Engineer: The target is the bacterial hydroxyacylglutathione hydrolase GloC: MRVYSIPVGPLQANAYLLVGEGGRGVIVDPGGEPERILAEVQRVGLSPEAILLTHAHFDHVGAVGPLVEALGIPVYLHPADLPLYQNASQAAGRWGLWVPNPPEPTEPLYEGQHLDFGLGLEVLFLPGHAPGHVGFYKPGHLVSGDVLFRGGIGRYDLPGADPKALFSSLQKLLQLPPDTVVYPGHGPPTTLGEERAHNPYLG

The starting minibinder is: MLSDYKVLKISKKNWRIEVELEDESDEGRKYRAIIPKADLSLLFLYPADGEIPSPLDLSEEEKERILRVAGL

Here is the predicted structure of the unmutated complex.
């Protein structure tokens, strides 16, 4: 699996291109700048089969509409984030920002789901930062969204957040192999072993 | 303590069923259930009011009751 990071929009959320067998793969968290994402899809030879969403904060979904219009691919979201997803444009407006209303999501995500797309991903339910937050895992690789960052953790003070759930989700991640590379929703990649040893929020 | 739910509306969407509920035992407080068609046991319930509500913690017994009153 090859992973390409594209920091997008005013909050610099990481959109990811996950490229697997035969150029098959997915787009994760297309938060904005749909033309830039499409150019990168073409440059790396990705044939995207789906949009996967770690969670539905506005800075992770702002380009879903334009990408569905251009590509005609399904949108995967955990149902518990549907209120956040449907409110994304209004949420952005409260911060003086704008994203378009996202289209109806096409498929649910759930704990333990297996997604092929030329990749072989497992869905991990990781609530706390958002009620429907998920991660995408395969051996050696974790797309963590906004649960774990290099040197940080996700906020738990926003609407729909739950600090108890977030710390439980963090403990779940720490059970994975320490050499697992973490591709976070913001900032640079890290490993679970690095964060276990040095992340000030993990003890 | 199980709530006394009354169904106000059922809406069928592409991959889910949405149910608007009223809890007659809690001064008519309103709720919204999101029920995935592929697995009804993955349903989520949250208050219909407030800015961005969090899903409620439901027992399997409470989930079964919501499905029953919704005719599912």

Analyst: All structures here are model-generated, and the binding effects are predicted from them, not measured.

Engineer: Could R32H with I34Y give the binder a tighter hold?

Analyst: No, the predicted hold is looser, so the starting design stays. On the binder's third strand, R32 hydrogen-bonds to target Q86 and I34 rests against target L82. Histidine may fall short and tyrosine may crowd, but the mutant has no reliable pose to check.

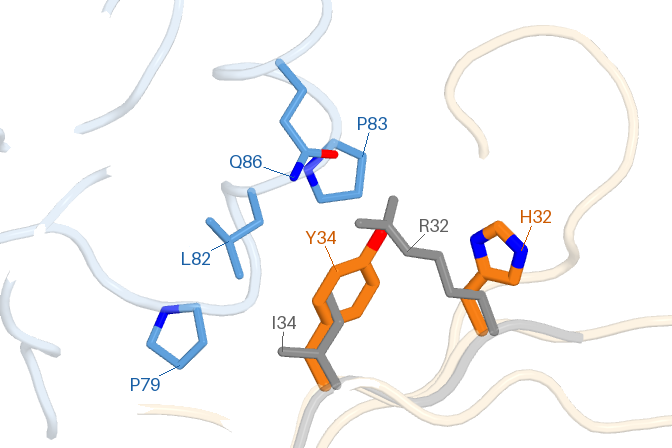
R32H and I34Y, old side chains gray and new orange, with target L82 and Q86 in blue. Dashes in these pictures mark polar contacts in a single prediction; the discussion ignores those that don't recur across predictions.

Engineer: Rate P36V with F44Y: helps, hurts, or neutral?

Analyst: It helps in the prediction and becomes the current lead. Binder P36 only grazes target P79, whereas valine, well suited to a strand, packs against target P79 and P108. Binder Y44 keeps phenylalanine's contacts with target H78, P79 and A80. Either mutation could be responsible.

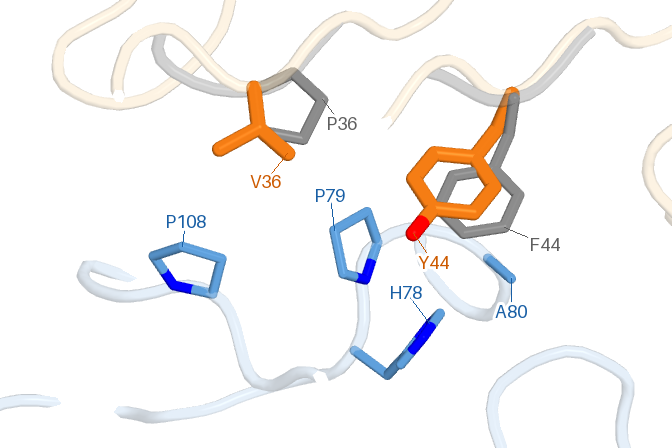
P36V and F44Y with target H78, P79, A80 and P108.

Engineer: Should R32L with Y44F be avoided?

Analyst: Yes, predicted binding drops sharply, and the pose is uncertain. Leucine cannot make R32's hydrogen bond to target Q86, and binder position 44 loses its hydroxyl. Their separate costs are unknown.

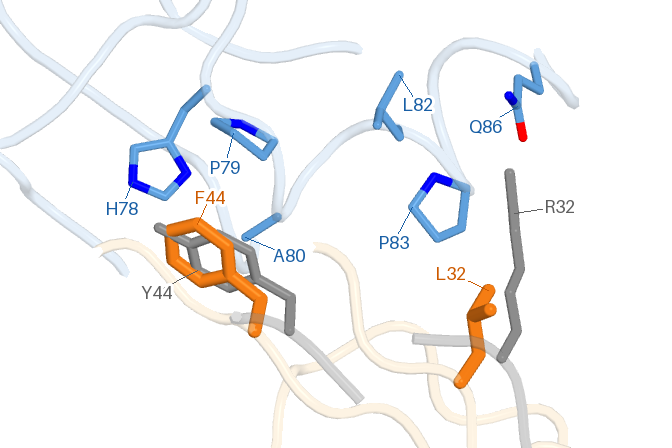
R32L and Y44F with target H78, P79, A80 and Q86.

Engineer: Where does the W15Y, R16P, L42G mutant stand against the current lead?

Analyst: Far behind in predicted binding, with no dependable placement. In the lead, W15 covers target P79, P105, T106 and P108, R16 forms a salt bridge with target E104, and L42 meets target Y110. Proline removes the charge and may distort the second strand, while both loop mutations reduce nonpolar surface.

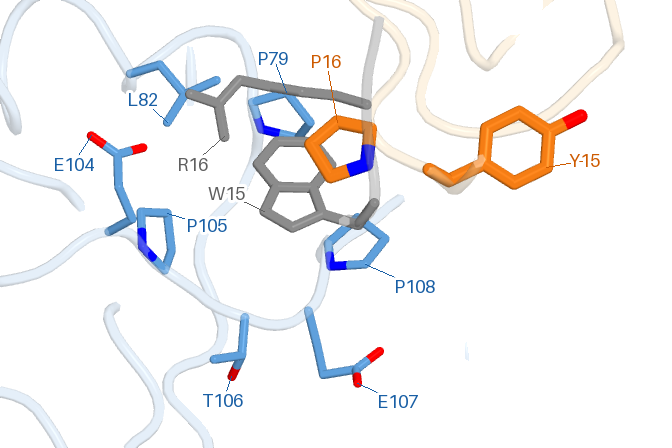
W15Y and R16P with target P79, E104, P105 and P108.

Engineer: How would you characterise the impact of R32K, I34T and I52M on the bound state?

Analyst: It is predicted to be greatly destabilised, with no clear pose. Lysine may replace R32's bond to target Q86 poorly, threonine offers target L82 less nonpolar surface, and methionine is floppier than the isoleucine against target P159.

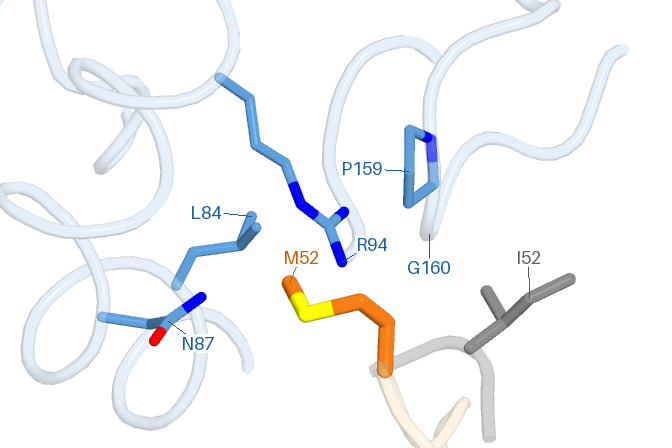
I52M, overlaid on the lead's pose, with target L84, N87 and P159.

Engineer: Could W15F, R16Y and P53G tighten the hold?

Analyst: Yes, the predicted hold is much tighter, making this the current lead. Binder F15 loses tryptophan's hydrogen bond to the target P105 backbone but keeps its packing and adds target L82 and E107. Binder N14 now bonds to that backbone and touches target T106.

Binder Y16 stays against target L82 and trades the salt bridge for hydrogen bonds to target Q86 and E104. Binder G53 gives up proline's packing on target L84, P159 and G160, while its neighbour I52 gains target P83. Both loops may settle better, though no mutation can be credited alone.

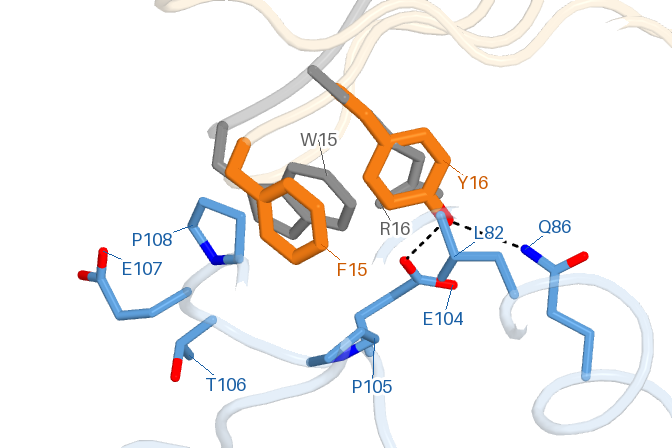
W15F and R16Y with target L82, Q86, E104 and P105.

Engineer: How do you rate K13L, F15Y and Y44W?

Analyst: They badly hurt predicted binding, leaving the pose unresolved. Binder K13 only brushes target E104, so the aromatic changes are likelier causes: a hydroxyl enters the patch around target P105, and a larger ring must fit against target H78, P79 and A80.

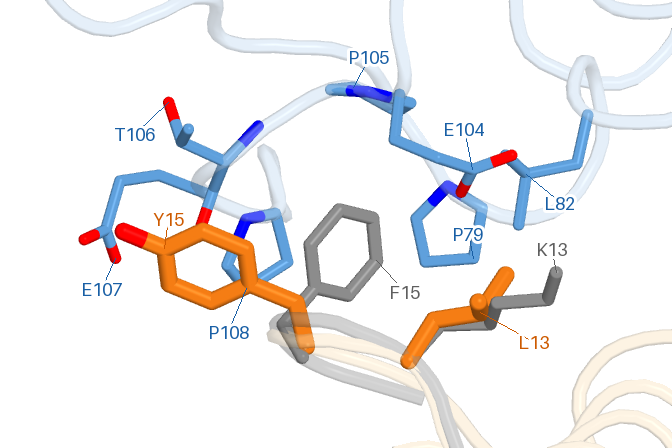
F15Y and K13L, overlaid on the lead's pose, with target P79, E104 and P105.

Engineer: Should Y16I with V36Y be avoided?

Analyst: Yes, computed binding falls steeply, without a trustworthy pose. Isoleucine cannot supply Y16's hydrogen bonds to target Q86 and E104, and tyrosine may be too large for valine's place against target P79.

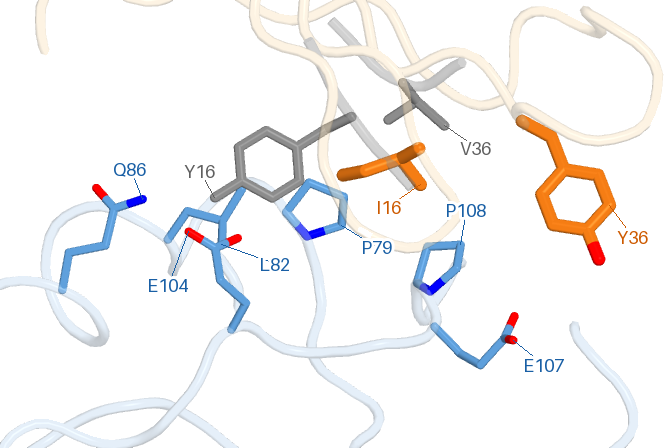
Y16I and V36Y with target P79, Q86 and E104.

Engineer: Where do Y46I, I52W and P55I leave the binder?

Analyst: Far behind the current lead in the prediction, and not reliably placed. Binder Y46 lies on target P83 and bonds to the target A80 backbone, a bond isoleucine's side chain cannot make. Tryptophan may overfill I52's site at target P83, L84 and N87, and replacing P55 may loosen the loop beside target P131.

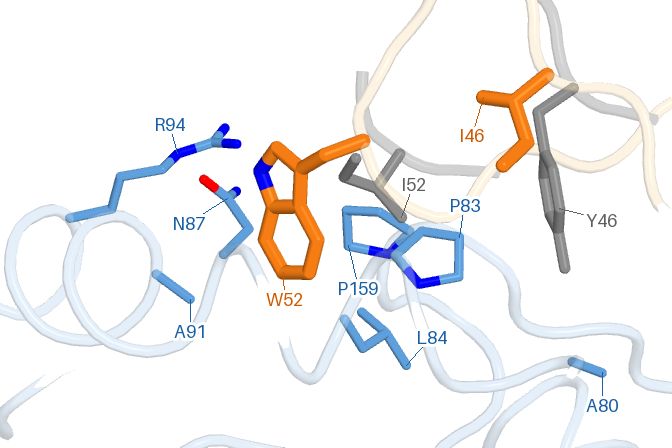
I52W and Y46I with target A80, P83, L84 and N87.

Engineer: What do N14E, F15N and I52S do to the bound state?

Analyst: They strongly destabilise it in the model, and no convincing pose emerges. Binder F15 and I52 cover the patches around target P105 and L84, which small polar residues probably cannot do. N14's bond to the target backbone is also at risk.

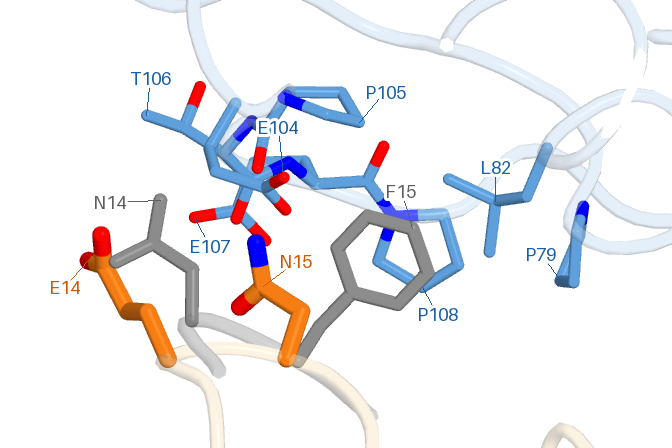
F15N and N14E, overlaid on the lead's pose, with target P105, T106 and P108.

Engineer: Could E18D, L42E and P47R give a tighter hold?

Analyst: Yes, the predicted hold is tighter, and this becomes the current lead. The contacts do not explain why. Binder D18 loses a faint touch on target Q86, binder E42 gains only glancing contact with target H78 and P79, and binder position 47 has no steady contact either way.

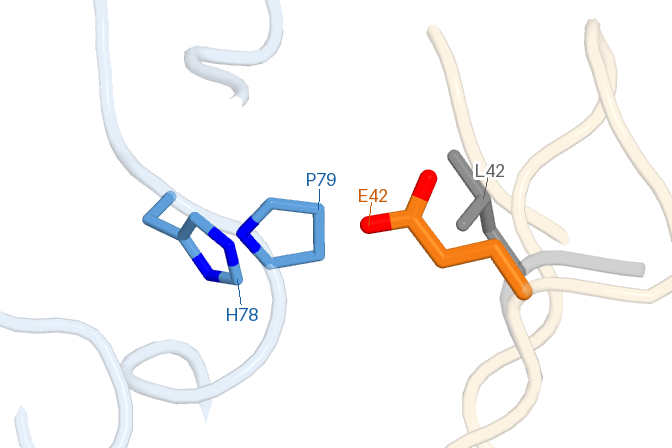
L42E with target H78 and P79.

Engineer: Do I34M, S54L and P55R help, hurt, or neither?

Analyst: They hurt predicted binding severely. Binder M34 keeps target L82 but exchanges P83 for Q86. The binder's loop loses S54's hydrogen bond to the target G160 backbone and P55's packing against target P131.

Elsewhere, binder Y44, Y46 and I52 lose their respective contacts with target H78, A80 and P83. New contacts from binder K13 to target E104 and binder D18 to target Q86 apparently cannot compensate.

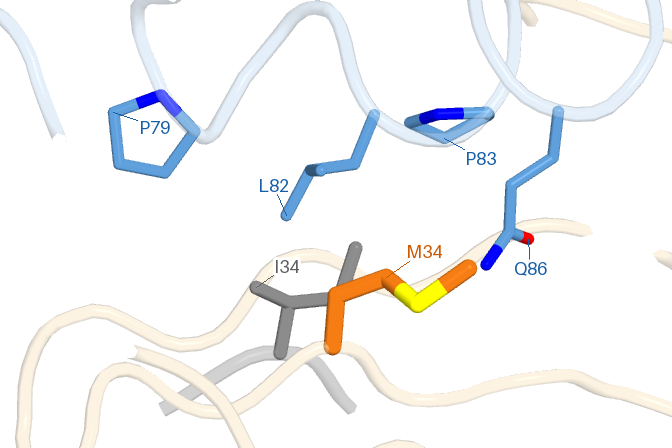
I34M with target L82, P83 and Q86.

Engineer: Should the F15D, V36A, I52T combination be avoided?

Analyst: Yes, expected binding plunges, and the placement is doubtful. Aspartate puts a charge where F15 meets the target's prolines, close to target E104 and E107. Alanine and threonine probably weaken the packing at target P79 and L84 too.

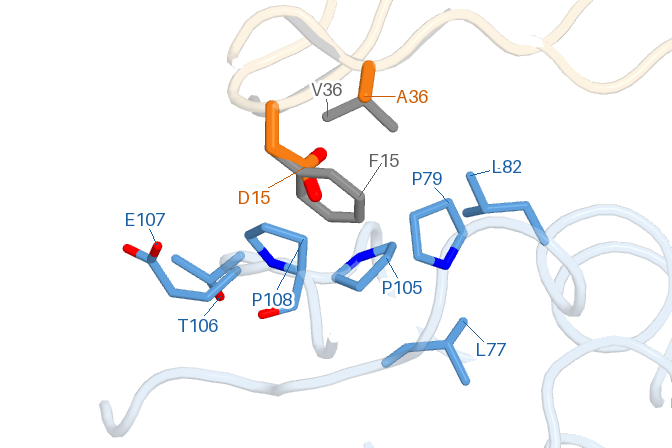
F15D and V36A, overlaid on the lead's pose, with target P79, P105 and E107.

Engineer: Where does the F15S, E42I, Y44F mutant stand?

Analyst: Far behind the current lead in modelled binding, with no settled pose. Serine is probably too small to span target P79 to P108 as F15 does. Binder position 42 also loses its charge and 44 its hydroxyl near target H78, so the blame may be shared.

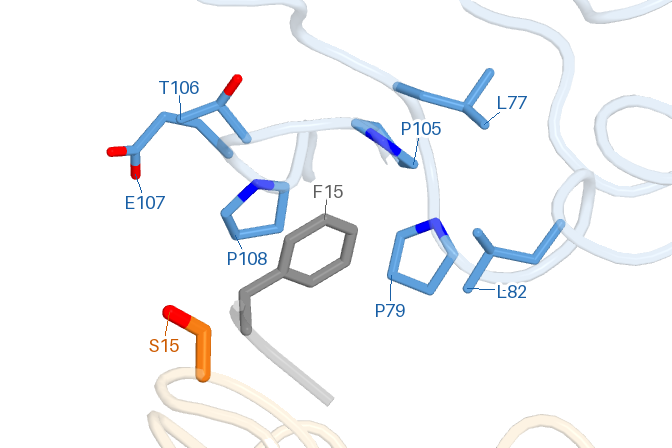
F15S, overlaid on the lead's pose, with target P79, L82, P105 and P108.

Engineer: How do K13A, F15H and E51S affect the bound state?

Analyst: It is computed to be much less stable, with uncertain geometry. Binder K13 only skims target E104, as binder E51 does target R94 and P159. That points tentatively to histidine, whose smaller, polar ring may suit the proline-rich patch poorly.

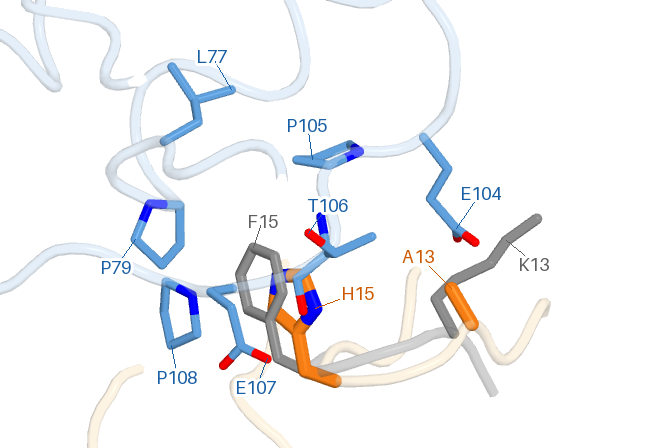
F15H and K13A with target P79, E104, P105 and P108.

Engineer: Could Y44F, Y46R and P55V tighten the hold?

Analyst: No, the predicted hold is much looser, and the binder shifts. Its F44 loses target H78, its R46 bonds to target Q86 instead of the A80 backbone, and its V55 leaves target P131.

Binder R32 loses its own bond to Q86, and binder I52 comes off target P83 and L84. Added packing by binder K13 and I34 seems insufficient to offset this.

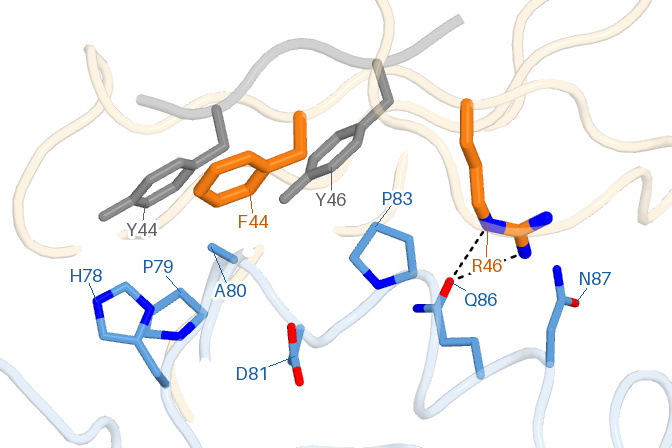
Y44F and Y46R with target H78, A80, P83 and Q86.

Engineer: How do you rate N14E, F15N and G53P?

Analyst: They hurt greatly in the prediction, and no credible pose results. Proline returns to binder position 53, where it originally meets target L84, P159 and G160, yet N14E with F15N fares badly again, now with I52 intact. That suggests the binder's loop against target P105 and T106 matters.

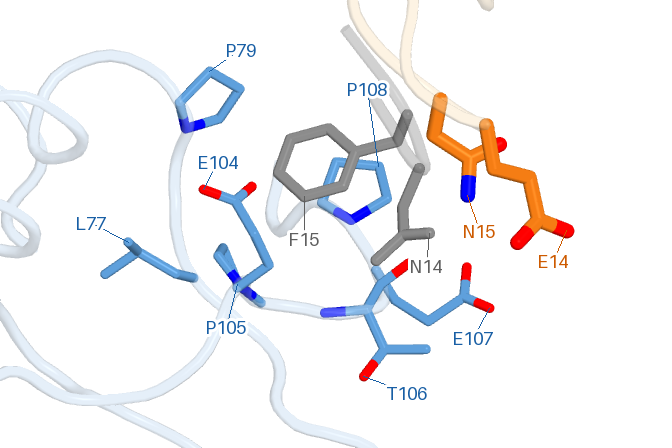
F15N and N14E, overlaid on the lead's pose, with target P79, P105 and T106.

Engineer: Which design is best overall?

Analyst: The one carrying W15F, R16Y, E18D, P36V, L42E, F44Y, P47R and P53G. It has a confidently modelled interface and is predicted to bind far better than the start: MLSDYKVLKISKKNFYIDVELEDESDEGRKYRAIIVKADLSELYLYRADGEIGSPLDLSEEEKERILRVAGL

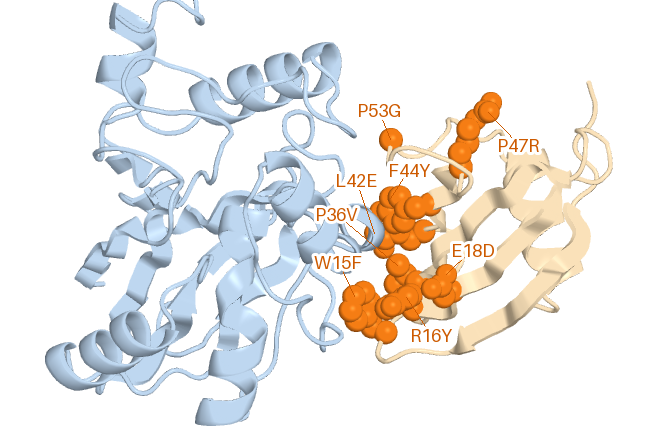
The final complex, target pale blue and binder pale orange, with side chains that differ from the start as orange spheres.

Engineer: What does this target want from a binder?

Analyst: The predictions favor nonpolar packing over its prolines and leucines, edged with hydrogen bonds. Because the mutations come in groups, individual preferences are inferred.

For packing, they favor phenylalanine at binder position 15 against target P79, L82 and P105 to P108. Branched nonpolar residues at 34, 36 and 52 cover target P79, L82, P83 and L84, and proline at 55 meets target P131.

They favor tyrosines at binder 16, bonding to target Q86 and E104, at 44, covering target H78 to A80, and at 46, bonding to the target A80 backbone. Binder R32 adds a bond to target Q86, while binder N14 and S54 bond to the target backbone at P105 and G160.

They disfavor combinations that make binder position 15 small or polar, put bulky rings at 34, 36 or 52, or remove those hydrogen-bonding side chains.